Student: The target is bacterial ribonuclease H: MVRGCFDGASRGNPGEACAGAFLEDQDGKVLWECSQYLGVRTNNEAEYEALLRLLEEARRRGVAELEVCGDSRLVVCQVNRQWKINLPHLRELASRAWELMEGMKVTLRWVPREQNARADALSNRALDERKRG

The starting antibody Fv is: VH: EVQLQESGPSLVKPSQTLSLTCSVTGDSVADHTWSWIRKFPGNKLEYMGYINDDGRTYYHPSLKSRISITRDTSKNQHYLQLSSVTTEDTATYYCANFGLSYWGEGTLVTVSA VL: DIVLTQSPATLSVTPGDSVSLSCRASQSVDFYLHWYQQKSHESPRLLIKYTDMLVSGIPSRFSGSGSGTDFTLSINSVETEDFGMYFCQQSGGLPFTFGGGTKLEIK

Predicted structure:
Amino acid sequence: MVRGCFDGASRGNPGEACAGAFLEDQDGKVLWECSQYLGVRTNNEAEYEALLRLLEEARRRGVAELEVCGDSRLVVCQVNRQWKINLPHLRELASRAWELMEGMKVTLRWVPREQNARADALSNRALDERKRG
Amino acid sequence: EVQLQESGPSLVKPSQTLSLTCSVTGDSVADHTWSWIRKFPGNKLEYMGYINDDGRTYYHPSLKSRISITRDTSKNQHYLQLSSVTTEDTATYYCANFGLSYWGEGTLVTVSA
Amino acid sequence: DIVLTQSPATLSVTPGDSVSLSCRASQSVDFYLHWYQQKSHESPRLLIKYTDMLVSGIPSRFSGSGSGTDFTLSINSVETEDFGMYFCQQSGGLPFTFGGGTKLEIK
């Protein structure tokens, strides 16, 4: 089973934001990773954008079954439809996630921040690299 | 607005290859996943397969040995080929986006001697 | 394949009636269930996506409900332009499949 984690980071809410995500095989071998600057976003927007990039890559790879972890309670609960989505722009992001998940069996789980360290490092890498340039 | 239109022959002989073109306007074929669906006499709809934005395909298992979905991004078109057709392949063929929210007009293809 | 069974096969009503169309899946499709209308000589039109999300431009008299294996399309106060075929479609698993349809016709 392919596994992945996502994290969105912003330096302010809104602030300069990045998406971090990765995919790995069942043995923990990294198949793909992403560290991408997003411009100015809210925390929730950055988290959604990280999830979307993970799902886009899984779909390109023809992944049939996928486990995804993230530390955003809001994104996990909204995409799983455990919470209503009241803001139109978040509803649009969730709809994009659902379309990408069609035809895949995706299990999306919340994890504590301490258990999402790799995705967190990827999201902060792009921000750190911009500052050095 | 995205528009799709099917084109190709309306009559195909048994054992030949059915070939259809979907022309897309209002969006880029290269950026999305595109689907083919057919509707048999009697209102039975069948999802045939798709082609991803990177050219990878999915085919319905019952069609896998006979179907090919391809694209030409410079012409903004994608294509359906179905080989070794029989009269049971007589149907109206539709192209659509992946989410099945935009459909072509459909083209009836009759397989007959 | 996930089989979608629609009932009834035909529903005869008078304009102004409120109706419900059923779609039952052979296994859970979670919320990945969509509803289409198809009138004679037309392409399918998406009405409801993801169980209950009304598509832009579709009249609010249409609504969807359900989860897992049991889904309903409701039309509150049927209008004359609503007569035609209605199909459910699942995208929870490949191959994507359609129901056999319900014909909504004038009584």

Tutor: Every structure here is a model, and every effect on binding is predicted from it rather than measured.

Student: With each chain numbered sequentially, what does the first step, VL p.Phe31Asn + p.Tyr32Asp, do?

Tutor: Predicted binding is sharply reduced. VL Phe31 rests against target Arg81 and Trp98, and VL Tyr32 against target Trp98 and Glu102. With small polar residues replacing both rings, the antibody cannot be placed reliably. Uncovering Trp98 is a plausible cause, though the swaps' effects cannot be separated here. The start remains the working design.

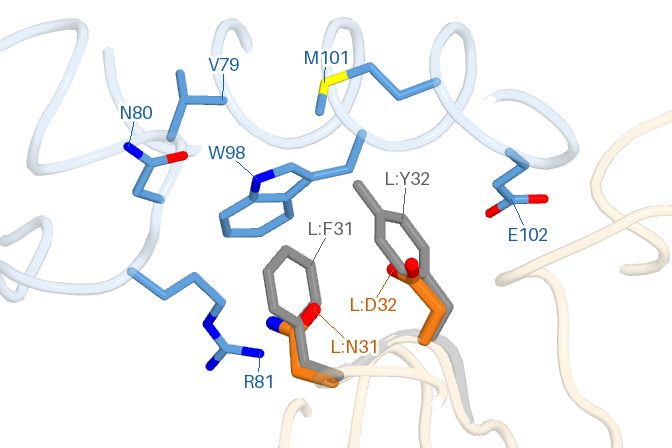
VL p.Phe31Asn + p.Tyr32Asp is overlaid on the earlier pose near target Arg81, Trp98 and Glu102, with old side chains gray, new ones orange and target residues blue. Here and below, any dashes link polar atoms that lie close in one sampled model; a bond that most other predictions lack is treated as absent in the text.

Student: What about VH p.Asp54Ala?

Tutor: It ranks far better and becomes the working design. In CDR-H2, the aspartate only grazes target Arg60, whereas alanine settles against it. VH Asp53 also gains packing against that arginine, VH Asn52 hydrogen-bonds to the target Arg59 backbone, and VH Arg56 meets target Arg61, although VL Ser91 loses its backbone bond to target Gly103. A small side chain with no charge to bury probably lets the loop sit closer.

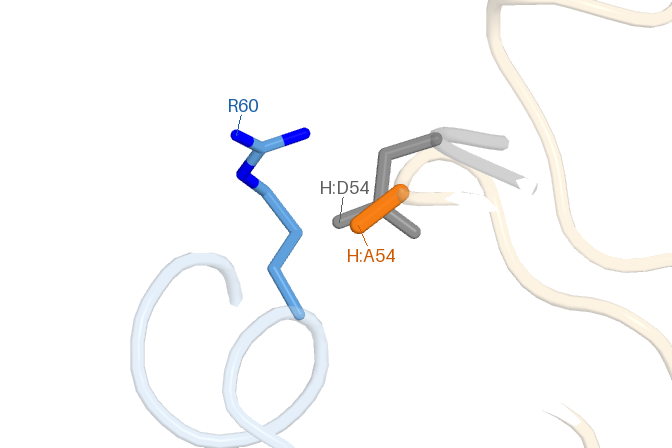
VH p.Asp54Ala is shown beside target Arg60.

Student: How does VL p.Ser91Ala fare?

Tutor: Predicted binding is improved, so the swap stays. Serine touches target Glu102 and hydrogen-bonds to it, while alanine keeps only the packing. Losing a bond does not explain a gain, but this hydroxyl appears dispensable.

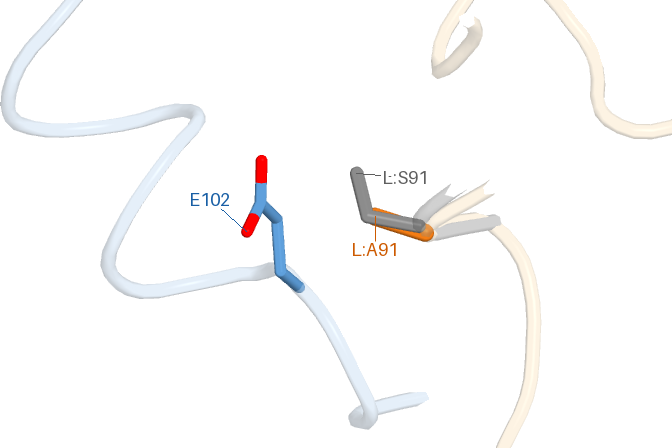
VL p.Ser91Ala is shown beside target Glu102.

Student: And VL p.Phe31Asp?

Tutor: That is a much poorer predicted binder. The ring's contacts with target Arg81 and Trp98 disappear, aspartate finds no lasting partner, and the antibody docks differently. A nearby arginine does not guarantee a salt bridge, and this spot seems to need a broad nonpolar surface.

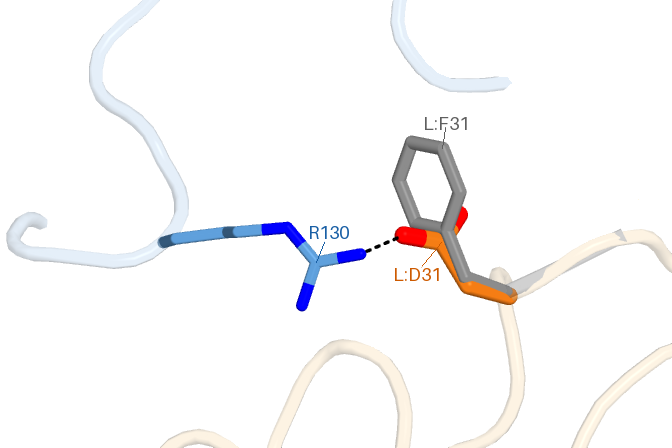
VL p.Phe31Asp is shown with target Arg130, the earlier binder overlaid on the variant's pose.

Student: What happens with VL p.Phe96Val?

Tutor: It ranks far worse. Phenylalanine in CDR-L3 lies against target Glu102 and Gly103, while valine makes no consistent contact. Valine is hydrophobic too, but probably too short to reach.

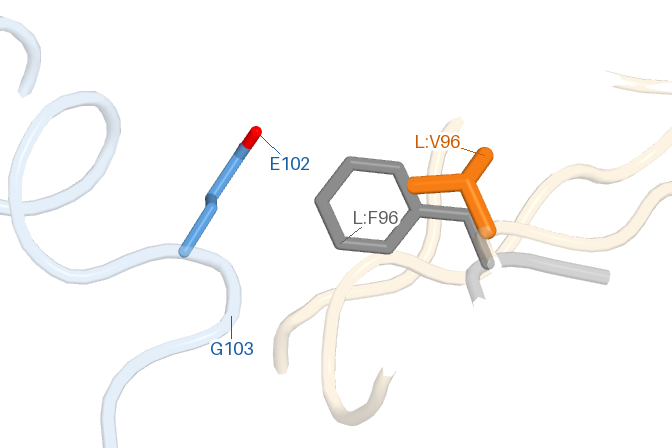
VL p.Phe96Val appears with target Glu102 and Gly103.

Student: And VL p.Phe96Arg at the same position?

Tutor: It is predicted to diminish binding. Arginine forms a salt bridge with target Glu102 but gives up the ring's packing. Elsewhere, VL Lys49 gains a salt bridge with target Glu92, and VL Tyr50 meets target Ser95 while losing its backbone bond to target Arg81. The new charge pairs apparently cannot replace a flat ring, so phenylalanine stays.

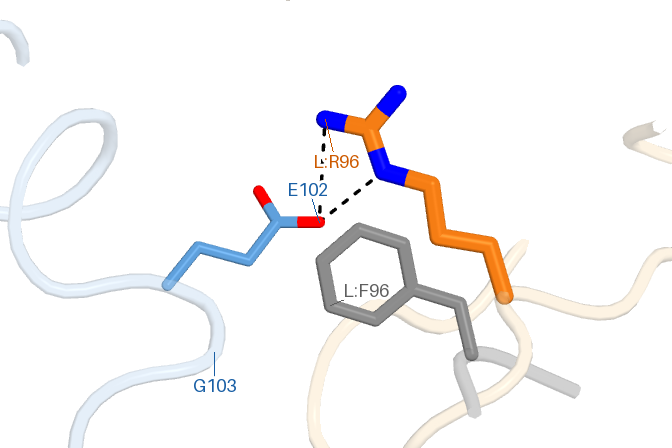
VL p.Phe96Arg appears with target Glu102 and Gly103.

Student: What does VL p.Leu94Asp do?

Tutor: Predicted binding is reduced. Leucine leans on target Gly103, and aspartate loses that contact. Glycine offers only backbone, which a nonpolar side chain probably covers more readily than a strongly hydrated carboxylate.

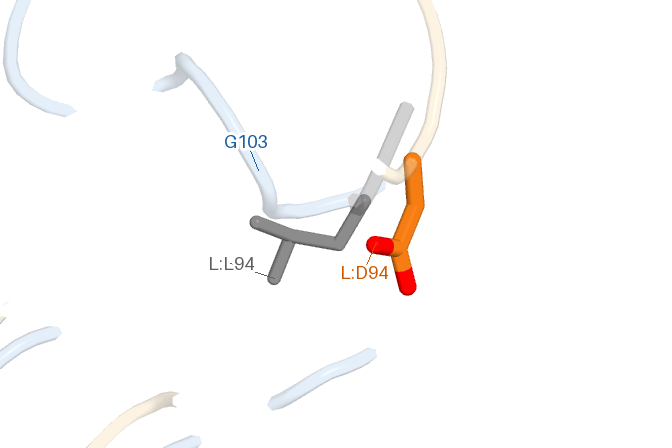
VL p.Leu94Asp is drawn next to target Gly103.

Student: How about VL p.Phe31Gly?

Tutor: It ranks much worse. Glycine removes the side chain that covers target Arg81 and Trp98, and no dependable binding arrangement emerges. Since no charge is added, loss of the ring is the simplest reading of all the swaps at this position.

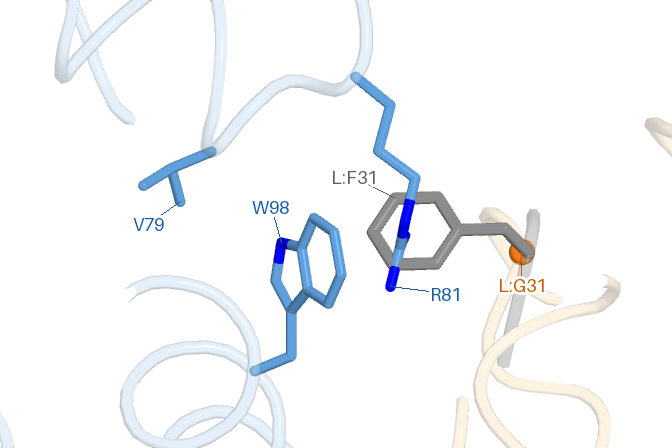
VL p.Phe31Gly is shown with target Val79, Arg81 and Trp98.

Student: What comes of VL p.Tyr32Phe + p.Gly92Phe?

Tutor: The pair is predicted to boost binding, and both join the working design. VL Phe32 keeps the tyrosine's contacts with target Trp98 and Glu102 and adds target Met101. VL Phe92 brushes target Gly103 and Met104, where glycine had no stable contact. Extra nonpolar contact may be the benefit, but neither swap can be credited alone.

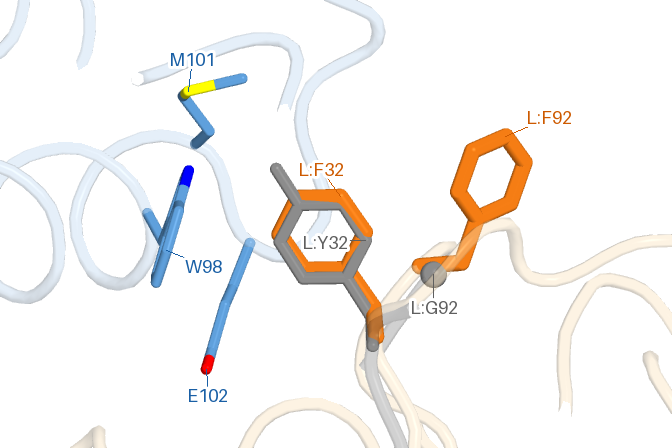
VL p.Tyr32Phe + p.Gly92Phe is shown with target Trp98, Met101 and Glu102.

Student: And VH p.Thr57Ile?

Tutor: Predicted binding is essentially unchanged. Neither side chain engages the target consistently, despite sitting in CDR-H2, and the working design keeps threonine.

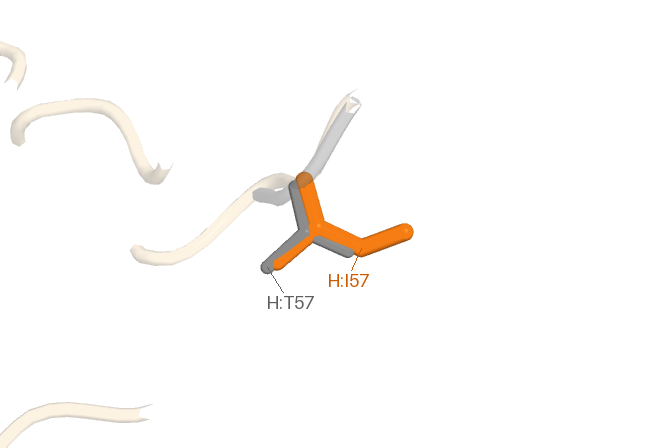
VH p.Thr57Ile is seen in close-up.

Student: What about VH p.Asp31Glu?

Tutor: It ranks about the same and is not kept. This CDR-H1 position has no regular partner on the target, and lengthening the acid by one carbon does not give it one.

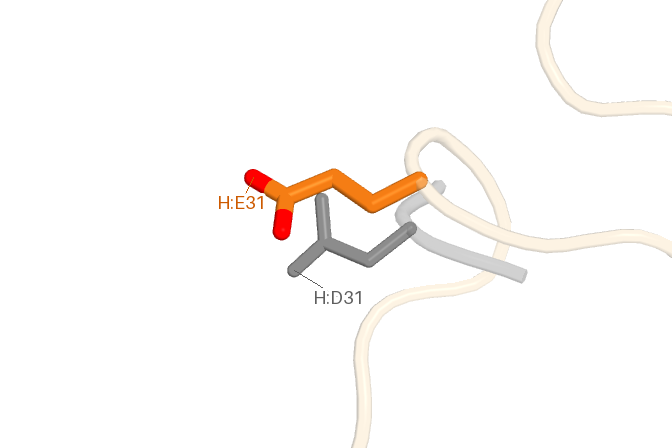
VH p.Asp31Glu is seen in close-up.

Student: How does the step with VH p.Arg56Phe + VL p.Met53Ile turn out?

Tutor: It gives a poorer predicted binder. VH Arg56 hydrogen-bonds to the target Arg60 backbone and lies along target Arg61, whereas phenylalanine touches target Gly62 instead. VL Met53 spans target Arg91 and Trp98, but the shorter, branched isoleucine reaches only the tryptophan. VL Phe92 does gain contact with target Lys105. Either swap, or both, could be responsible, and neither is kept.

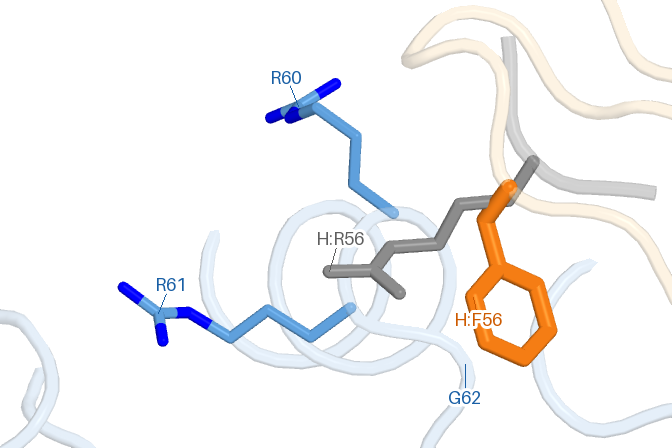
VH p.Arg56Phe is drawn with target Arg60, Arg61 and Gly62.

Student: What does VL p.Ala91Tyr do?

Tutor: Predicted binding is greatly reduced. In the current working design, alanine nestles against target Glu102 and shares a backbone hydrogen bond with target Gly103. With tyrosine, the placement of the antibody becomes uncertain. Serine and alanine both fit, so the likely trouble is too little room for a ring.

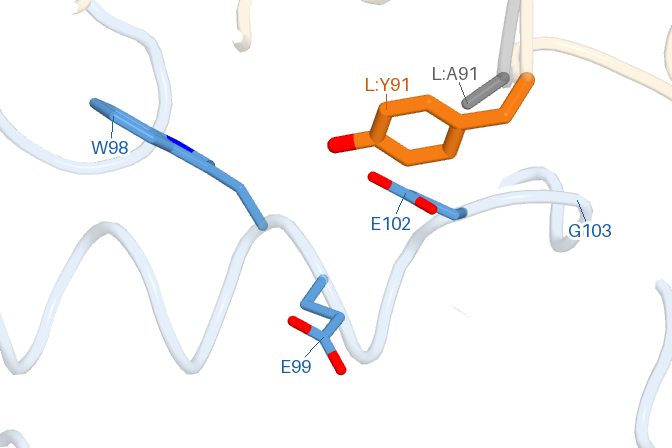
VL p.Ala91Tyr is overlaid on the earlier pose near target Trp98, Glu99, Glu102 and Gly103.

Student: And VL p.Lys49Tyr?

Tutor: It ranks far worse. This framework lysine hydrogen-bonds to target Ser95, which tyrosine only skims. The lost bond and a stiffer, bulkier side chain may both matter, though the contacts hardly account for so large a drop.

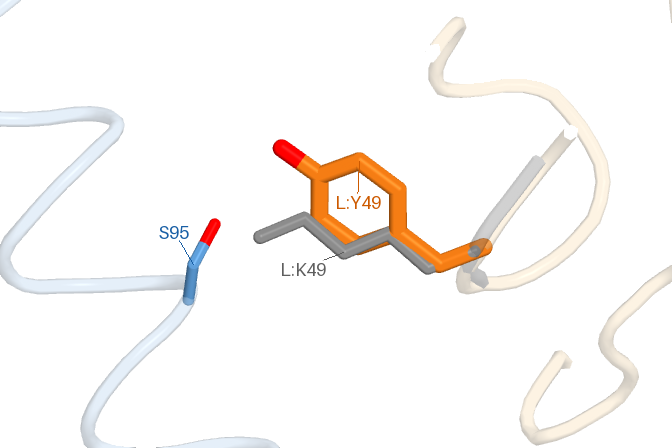
VL p.Lys49Tyr appears beside target Ser95.

Student: What happens with VL p.Leu94Phe?

Tutor: Predicted binding is about unchanged, so leucine stays. Phenylalanine touches target Gly103 more lightly, while VH Phe98 picks up target Glu99. The position seems to tolerate another hydrophobic residue better than an acid.

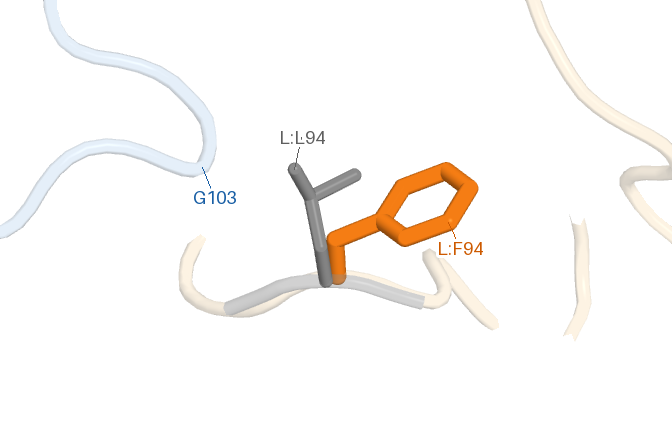
VL p.Leu94Phe appears beside target Gly103.

Student: How does VL p.Tyr50Lys fare?

Tutor: It is predicted to diminish binding. Tyrosine lies against target Trp98 and Glu102 and hydrogen-bonds to that glutamate and the target Glu99 backbone. Lysine keeps the tryptophan contact and a backbone bond to target Arg81, and forms a salt bridge with Glu102, but loses the Glu99 bond.

VL Phe92 gains target Lys105, yet VH Asn52 loses its bond to target Arg59, VH Asp53 its packing against target Arg60, and VL Met53 its contact with target Arg91. The tyrosine may therefore help seat both chains.

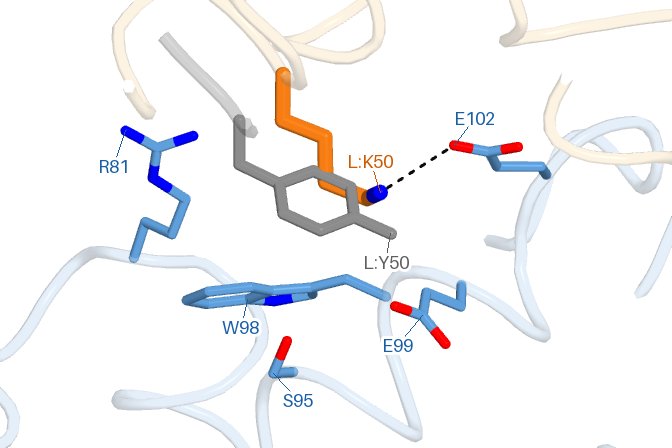
VL p.Tyr50Lys is shown with target Arg81, Ser95, Trp98, Glu99 and Glu102.

Student: Which design ranks best overall?

Tutor: The one carrying VH p.Asp54Ala and VL p.Tyr32Phe + p.Ser91Ala + p.Gly92Phe. It ranks far better than the start, and its interface is modelled with confidence.

Its sequence is: VH: EVQLQESGPSLVKPSQTLSLTCSVTGDSVADHTWSWIRKFPGNKLEYMGYINDAGRTYYHPSLKSRISITRDTSKNQHYLQLSSVTTEDTATYYCANFGLSYWGEGTLVTVSA VL: DIVLTQSPATLSVTPGDSVSLSCRASQSVDFFLHWYQQKSHESPRLLIKYTDMLVSGIPSRFSGSGSGTDFTLSINSVETEDFGMYFCQQAFGLPFTFGGGTKLEIK

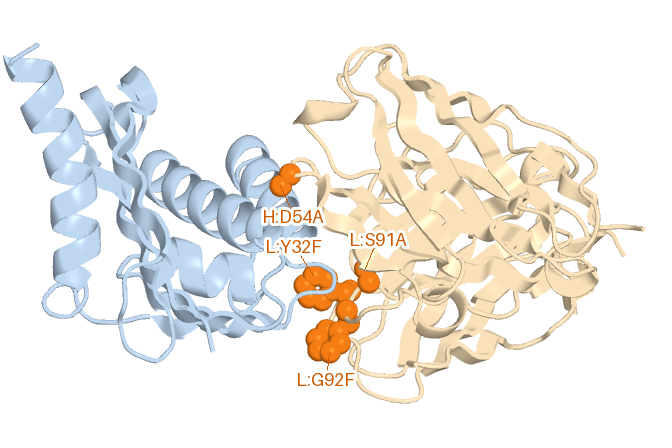
The whole final complex shows the target in pale blue and the binder in pale orange, with side chains that differ from the start as orange spheres.

Student: So what does this target want from a binder?

Tutor: The predictions favor aromatic cover from VL Phe31, Phe32, Tyr50 and Phe96 over the target patch around Trp98, Glu102 and Gly103. Nearby, they favor a small residue at VL 91, a hydrophobic one at VL 94, and VL Lys49 bonding to target Ser95. The best model also pairs VL Asp52 with target Arg81 and VL His34 with target Glu102, and lays VL Met53 across target Arg91 and Trp98, though no swap isolates these.

Around target Arg59 to Arg61, they favor a close-fitting CDR-H2, with small, neutral VH Ala54 beside the VH Asp53 salt bridge, and VH Asn52 and Arg56 bonding to the target backbone. VH Phe98 links the two patches.

They argue against removing the VL rings, crowding VL 91, putting an acid at VL 31 or 94, or trading aromatic packing for a salt bridge to target Glu102.